The target is a protein from Brachybacterium, annotated as a predicted transcriptional regulator; the sequence used here may be just one domain of it.

Target sequence: MHIPLDPSAPEPLYEQIRARLAEAILRGDLGAGQELPSLRGLARDLRVSVITTTRAYNELVADGLVDAVRGKGVFVRAQEPGQVRSRALDRIDTALAEAARTARTAGIGAEELRDRLAHALEEEDR

Starting binder, a 64-residue helical minibinder: MSREERERRRSLLPLLHILRDEARDDPAAARAAERAIEVLARSDGMTTDELYASLERIAEEAAQ

Computed backbone of the complex, before any changes:
């Protein structure tokens, strides 16, 4: 499994791993019931400690994205209909609230904020 | 203890069992797993025994 890690980034390595796996799960690249790599195997492949992979998987379990099954391993959790969308909307709403608060403090108006969102959407299409 | 922190502690026990199970047939891997568990415990200011006791208590409370 390929997960690009940047040791010089501000995020700890376990958060980088969590984020990439969470994204893959939400995109459907890792499907419900699919087994994640073993803790030791992933640590070997990514050249990190098993502490790092254990923390990353613990965060995924806490997020409700995977299940840790004693004696079996860690598996992608089946999501209820609409749960994936609901979680995405929650994250979007949080980001929008932060952006709105920042804009209000800086005196940035709604028109400029909408323009910046439109630009961001164009960047994703590239 | 925050709700997120409690959730993380509740989910940690099965992961530690999985880590130990992965290493069960390789003594060197088992030693590495135990060292990793010690580091995790120490980051919370605990011994490994204290960590397991804390996690088991949380699991028991969730079952009640």
């Amino acid at each position: 499994m390929h997960i690009p890690l940047d040791p010089s980034a501000p995020e700890p390595l376990y958060e980088q791993i969590r984020a990439r796996l969470a994204e893959a799960i939400l995109r459907g690249d890792l499907g419900a019931g699919q087994e994640l790599p073993s803790l030791r195997g992933l640590a070997r492949d990514l050249r990190v400690s098993v502490i790092t992979t254990t923390r990353a998987y613990n965060e995924l379990v806490a997020d409700g994205l995977v299940d840790a099954v004693r004696g079996k391993g860690v598996f992608v959790r089946a999501q209820e209909p609409g749960q994936v969308r609901s979680r995405a909307l929650d994250r979007i709403d949080t980001a929008l609230a932060e952006a709105a608060r920042t804009a209000r403090t800086a005196g940035i108006g709604a028109e400029e904020l909408r323009d910046r969102l439109a630009h961001a959407l164009e960047e994703e299409d590239r | 203890m925050s709700r997120e922190e409690r959730e993380r502690r509740r989910s940690l026990l099965p992961l530690l069992h999985i880590l130990r199970d992965e290493a069960r047939d390789d003594p060197a891997a088992a030693r590495a797993a135990e060292r990793a568990i010690e580091v995790l415990a120490r980051s919370d200011g605990m011994t490994t025994d204290e960590l397991y006791a804390s996690l088991e208590r949380i699991a028991e409370e969730a079952a009640q």

The site covers a helical surface of the target, including Leu39, Arg40 and much of the stretch from Val50 to Ala62, and the neighboring strands and loop from Ala68 to Val74. Every structure and outcome described here is computed, and none is measured. Each mutant is compared with the reference, the best design up to that point. Edited residues always belong to the binder.

The first mutant has serine in place of Ile18, which packs against target Ala68, Val69 and Gly73, and glycine in place of Leu19, which meets target Leu39 and Val50. There is reason to expect much weaker binding. No reliable pose emerges, probably because two adjacent hydrophobic contacts are stripped away together.

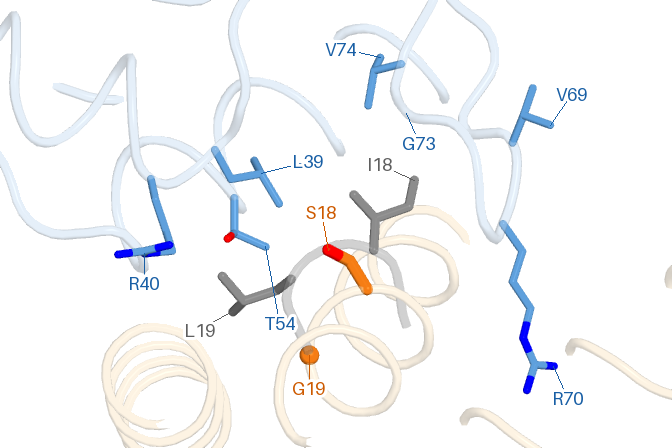
Serine 18 and glycine 19 on the reference pose near target Leu39, Val69 and Gly73, with old side chains gray, new ones orange and target residues blue. Dashes in these pictures mark polar contacts in a single prediction; the text follows the consensus of the predictions, so the two can differ.

Next come histidine in place of Arg8, tryptophan in place of Glu22 and glutamate in place of Ala29. Arg8 forms a salt bridge with target Glu59, Glu22 hydrogen-bonds to the backbone of target Leu39 and Arg40, and Ala29 rests on that arginine. The predicted affinity trails the reference by far. The complex cannot be modelled with confidence; tryptophan cannot accept hydrogen bonds as a carboxylate does, though any of the edits could be responsible.

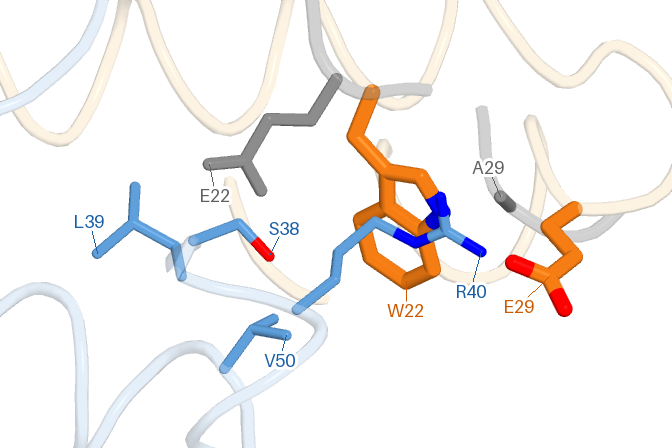
Tryptophan 22 and glutamate 29 on the reference pose beside target Ser38, Leu39 and Arg40.

Another mutant puts alanine in place of Leu12, which lies on target Asn58 and bonds to it through the backbone, and aspartate in place of Glu22, the partner of target Leu39 and Arg40. This binder is predicted to be a far weaker hit, with no dependable pose. Aspartate keeps the charge but may be too short to reach the target backbone, and the smaller residue at 12 may add to the loss.

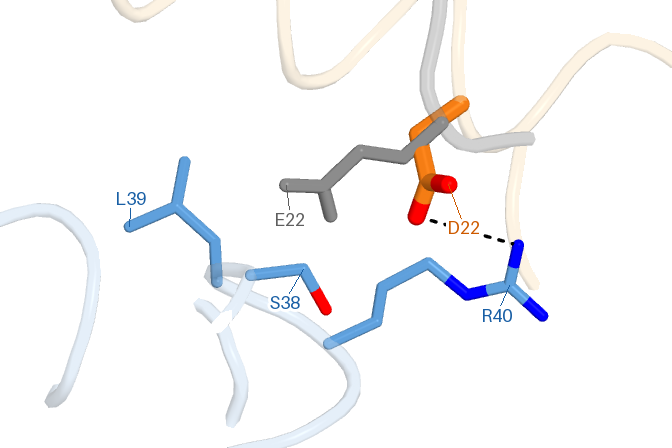
Aspartate at 22 with target Ser38, Leu39 and Arg40.

Leucine in place of Ser11 alters a residue that hydrogen-bonds to target Asn58 and touches Val61. Against the reference, predicted binding is worse. Leucine keeps the Val61 contact but cannot make the hydrogen bond, and binder Arg8 loses its hold on target Asn58 and Glu59. New packing by binder Leu15 and Leu19 apparently does not repay these polar losses.

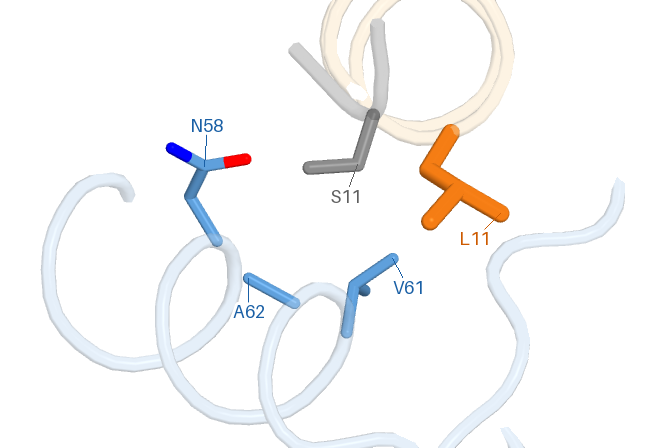
Leucine at 11 with target Asn58, Val61 and Ala62.

Proline in place of Arg3 is paired with valine in place of Ala59; neither original residue contacts the target steadily. Once these edits are made, the modelled interaction is strengthened, and this mutant becomes the reference. The new residues make no steady contact either, so the interface does not explain the gain.

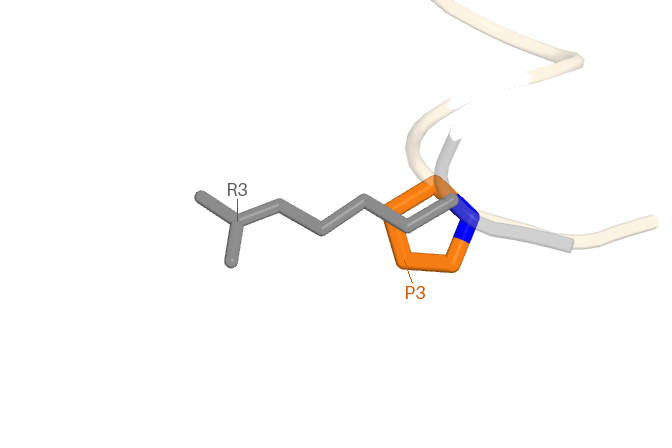
Proline at 3, with no target residue near enough to draw.

The next mutant has alanine in place of Ile18, tyrosine in place of Leu19 and glutamine in place of Ala36. The originals meet, respectively, the target's Ala68 to Gly73 region, Leu39 and Val50, and Ile51. Its binding is computed to be far weaker than that of the reference, and its placement is uncertain. Shrinking one nonpolar side chain while enlarging two others plausibly spoils the fit.

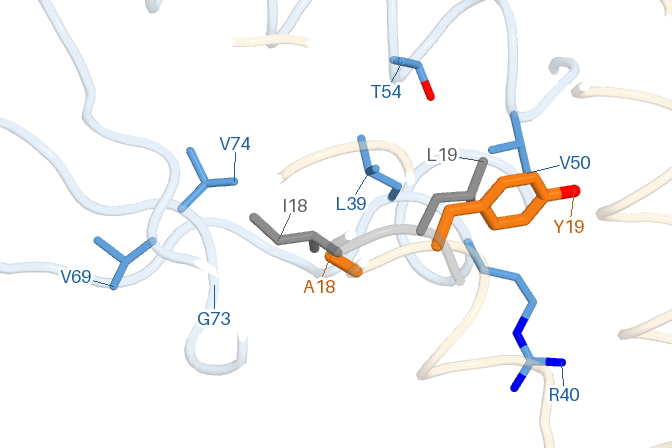
Alanine at 18 and tyrosine at 19 among target Leu39, Val50, Val69 and Gly73.

Tyrosine in place of Leu13 and arginine in place of Ala63 change two positions with no lasting target contact. There is reason to expect weaker binding. Tyr13 only grazes target Arg70 and Arg63 finds no steady partner, which leaves the decline unexplained.

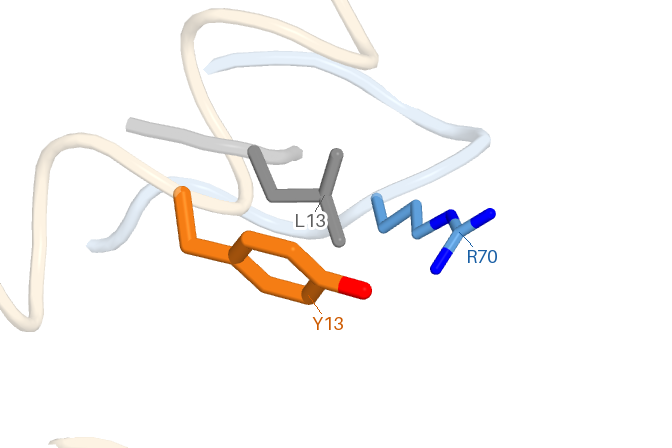
Tyrosine at 13 near target Arg70.

Asparagine in place of Glu7, which brushes target Ala62, comes with glutamate in place of Ile18, which lies against target Ala68, Val69 and Gly73. The predicted affinity falls far below the reference. No convincing pose remains, and the likelier cause is the cost of burying a charge on that largely nonpolar patch.

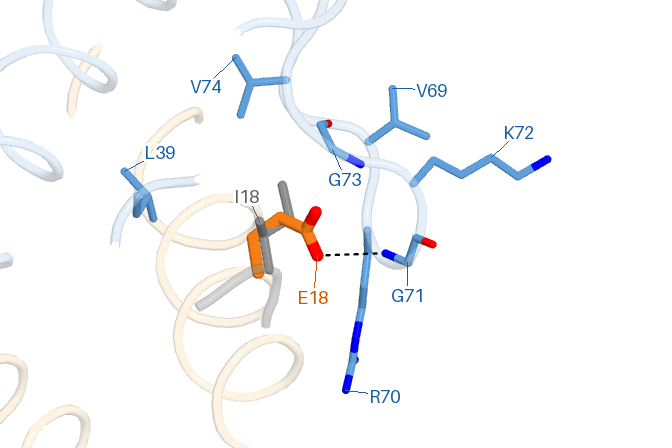
Glutamate at 18 beside target Leu39 and the Val69 to Val74 segment.

Serine goes in place of His17, which packs on and hydrogen-bonds to target Arg70, and also in place of Ala36, which touches target Ile51. This binder is a weaker predicted hit. Both serines keep the packing, but the Arg70 hydrogen bond disappears, as does the one from binder Leu12 to target Asn58. Those losses, or a hydroxyl beside the hydrophobic Ile51, could account for it.

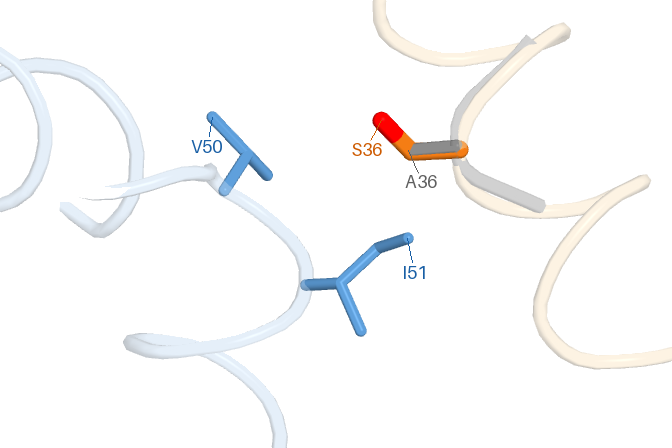
Serine at 36 with target Val50 and Ile51.

Methionine in place of Ala36 is a lone edit at that same contact with target Ile51. Relative to the reference, modelled binding is much worse, and no trustworthy pose is found. Since methionine is nonpolar, size is the probable trouble: there seems to be little room here.

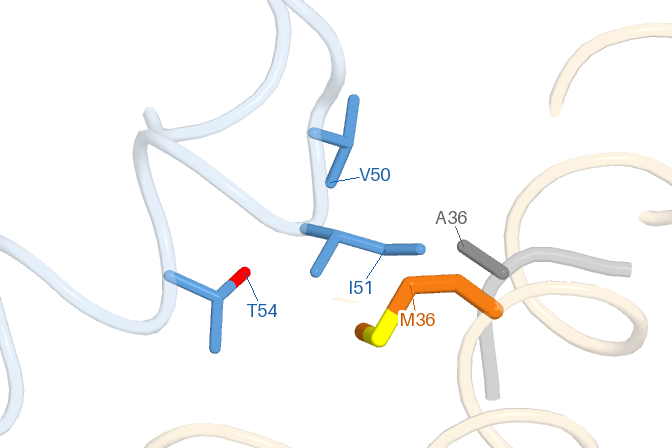
Methionine at 36 with target Val50, Ile51 and Thr54.

A further mutant has serine in place of Arg8, leucine in place of Ile18 and glutamine in place of Glu22. These positions engage target Asn58 and Glu59, Ala68 to Gly73, and Ser38 to Arg40, in that order. With the edits made, the predicted interaction is severely undermined and loses any well-defined pose. Two edits look conservative, but the set removes two interface charges and alters the branching at 18; their shares cannot be separated.

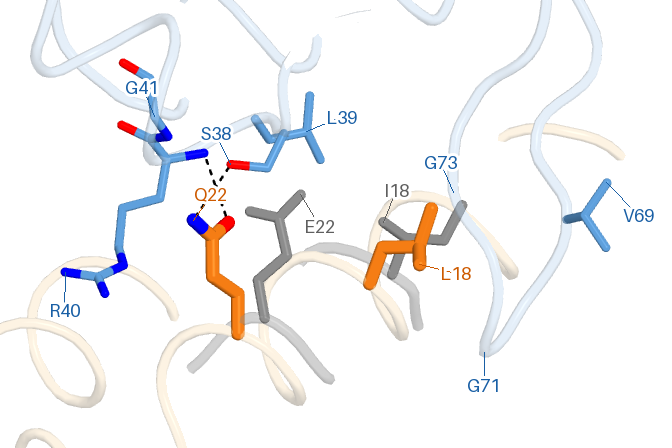
Leucine at 18 and glutamine at 22 with target Ser38 to Gly41, Val69 and Gly73.

Glutamine in place of Leu16, tyrosine in place of His17 and tyrosine in place of Ala29 are tried together. Leu16 skims target Thr54, His17 bonds to target Arg70, and Ala29 sits against target Arg40. This mutant's computed binding is far weaker than the reference's. The model settles on no clear arrangement, and an aromatic ring crowding Arg40 is one possible cause.

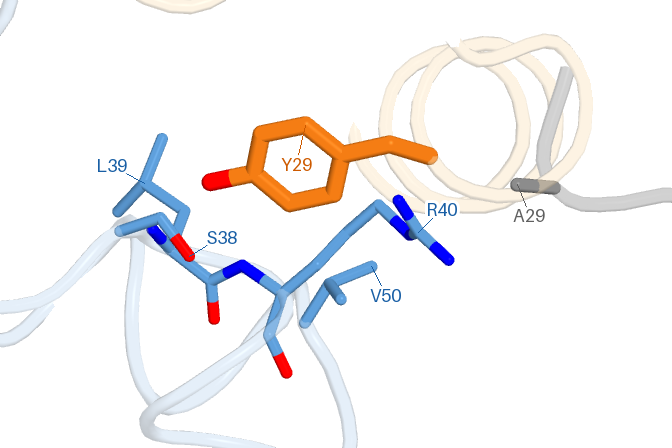
Tyrosine at 29 on the reference pose near target Leu39, Arg40 and Val50.

Lysine in place of Glu5, which has no steady target partner, joins valine in place of Pro14, which touches target Ala68, and serine in place of His17, the partner of target Arg70. There is reason to expect much stronger binding, and this mutant becomes the reference. Val14 spreads across target Ala68, Val69 and Arg70, while Ser17 only brushes Arg70 and Lys5 stays clear. Binder Leu15 gains target Thr54, though Arg8, Leu12 and Ile18 each shed a packing contact. Wider coverage of the strand and removal of a mid-helix proline make valine a plausible contributor, but no mutant isolates it.

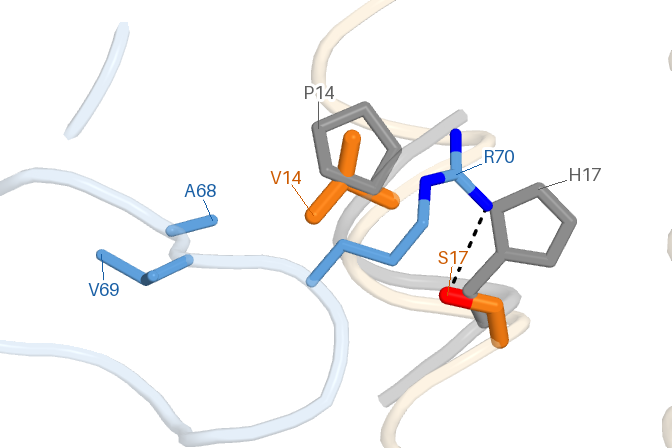
Valine at 14 and serine at 17 with target Ala68, Val69 and Arg70.

Then come glutamine in place of Leu12, lysine in place of Leu19 and leucine in place of Ala23. Leu12 makes a backbone hydrogen bond with target Asn58, Leu19 packs against target Leu39, Arg40 and Val50, and Ala23 touches target Arg40. The expected affinity lags far behind the reference, with no credible pose. Lysine would bring positive charge into a hydrophobic contact beside Arg40, and leucine at 23 may crowd that arginine.

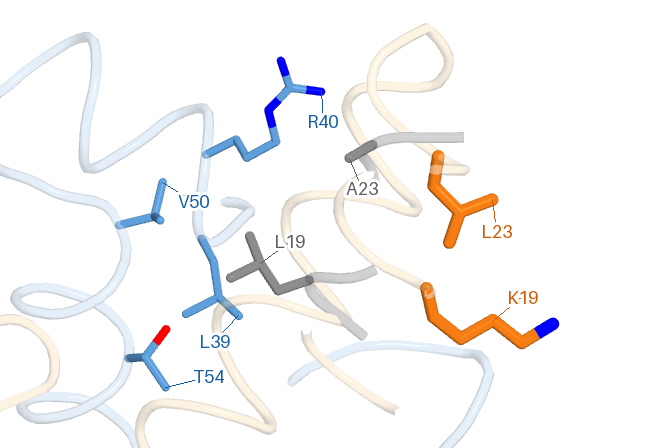
Lysine 19 and leucine 23 on the reference pose with target Leu39, Arg40 and Val50.

Glycine in place of Ala23 removes the methyl group that rests on target Arg40. This binder is predicted to be a stronger hit and becomes the reference. Gly23 hardly meets Arg40, and binder Arg20 now approaches the like-charged target Arg70. Neither change is an obvious gain, although Arg40 may benefit from the extra space.

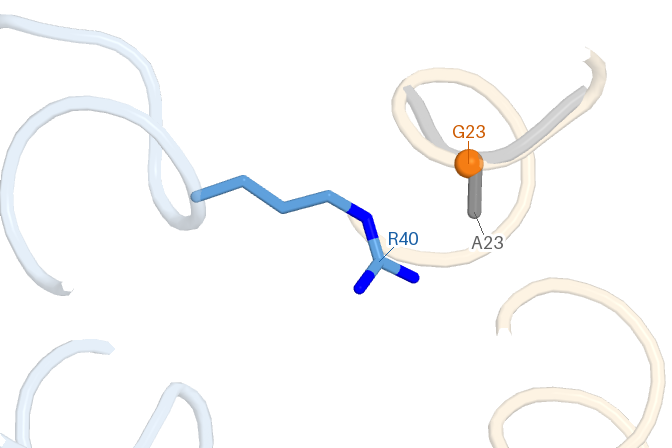
Glycine at 23 beside target Arg40.

Glutamine in place of Ala29 changes a residue now only lightly in touch with target Arg40. Compared with the reference, predicted binding is much worse. Gln29 nevertheless packs on and hydrogen-bonds to Arg40, and binder Ala36 and Val39 pick up target Ile51. Meanwhile binder Arg8 loses its hydrogen bond to target Asn58, and Leu15 leaves target Thr54. The longer side chain may shift the binder, trading useful contacts for less useful ones.

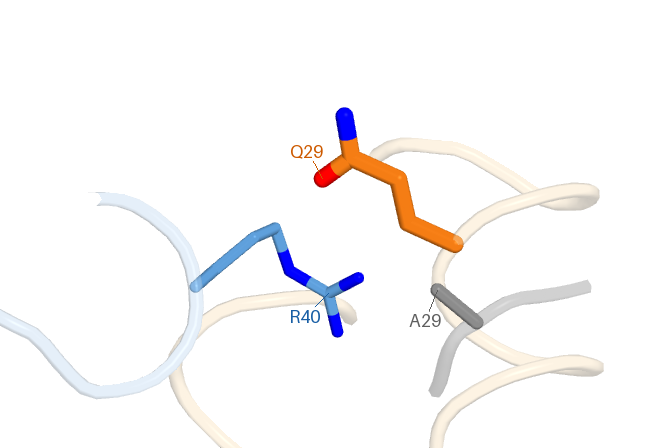
Glutamine at 29 beside target Arg40.

Valine in place of Leu12 alters a residue whose backbone hydrogen-bonds to target Asn58. Once it is in, the modelled interaction is weakened. Val12 touches Asn58, but the backbone bonds from both positions 12 and 8 are gone. Valine is less suited to helices than leucine and may disturb the local geometry.

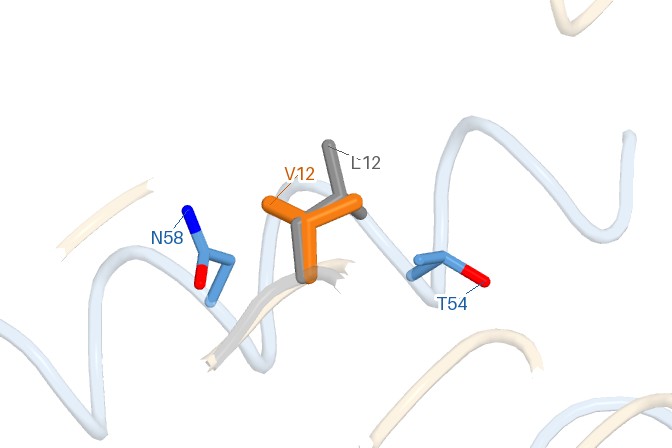
Valine at 12 with target Thr54 and Asn58.

Alanine in place of Leu12 returns, now with phenylalanine in place of Leu15 and methionine in place of Tyr52. All three originals engage target Asn58; Leu15 also packs against target Thr54, Tyr57 and Ala68, and Tyr52 against target Ile51 and Arg55. Binding of this mutant is computed to be far weaker, and no pose is well supported. The ring may be too bulky for position 15, and methionine lacks tyrosine's hydrogen-bonding hydroxyl.

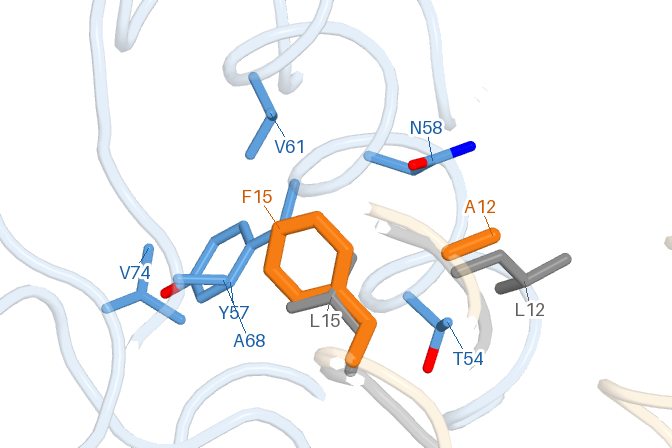
Alanine at 12 and phenylalanine at 15 with target Thr54, Tyr57, Asn58, Val61 and Ala68.

The best design overall is the glycine 23 mutant, which carries Pro3, Lys5, Val14, Ser17, Gly23 and Val59. It has a confidently modelled interface and is predicted to bind far better than the starting binder.

Final sequence: MSPEKRERRRSLLVLLSILRDEGRDDPAAARAAERAIEVLARSDGMTTDELYASLERIVEEAAQ

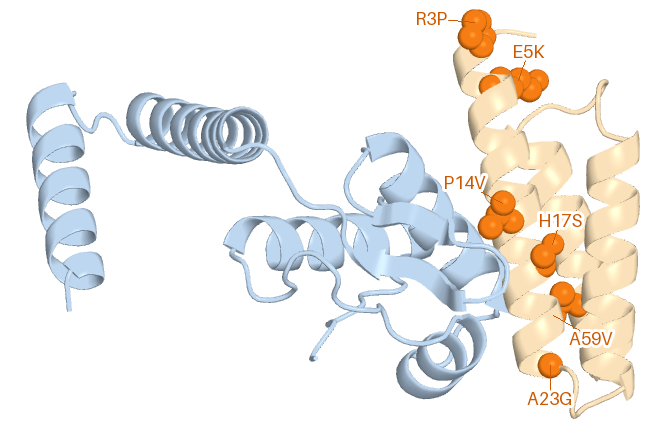
The final complex, with the target pale blue, the binder pale orange and side chains that differ from the start as orange spheres.

The predictions favor a first helix with aliphatic side chains along its middle: Val14 on target Ala68 to Arg70, Leu15 among target Thr54, Tyr57, Asn58 and Ala68, Ile18 over target Gly73, and Leu19 on target Leu39 and Val50. Polar contacts flank this strip. At one end, binder Arg8 pairs with target Glu59, while Ser11 and the backbones of Arg8 and Leu12 bond to target Asn58. At the other, binder Glu22 reaches the backbone of target Leu39 and Arg40. Serine suffices at 17, where it bonds to target Arg70 in the final model.

The third helix also contributes in that model. Binder Tyr52, Leu55 and Val59 cover target Ile51, Asp49 pairs with target Arg55, and Glu56 bonds to target Ser49, although these contacts are little tested.

The predictions also favor small residues facing target Arg40 and Ile51: glycine at 23 and alanine at 29 and 36. They disfavor added bulk there, leucine at 11 and valine at 12. Every mutant that alters Ile18, Leu19 or Glu22 fares far worse in the models, always with other edits alongside, so those residues are best kept as they are.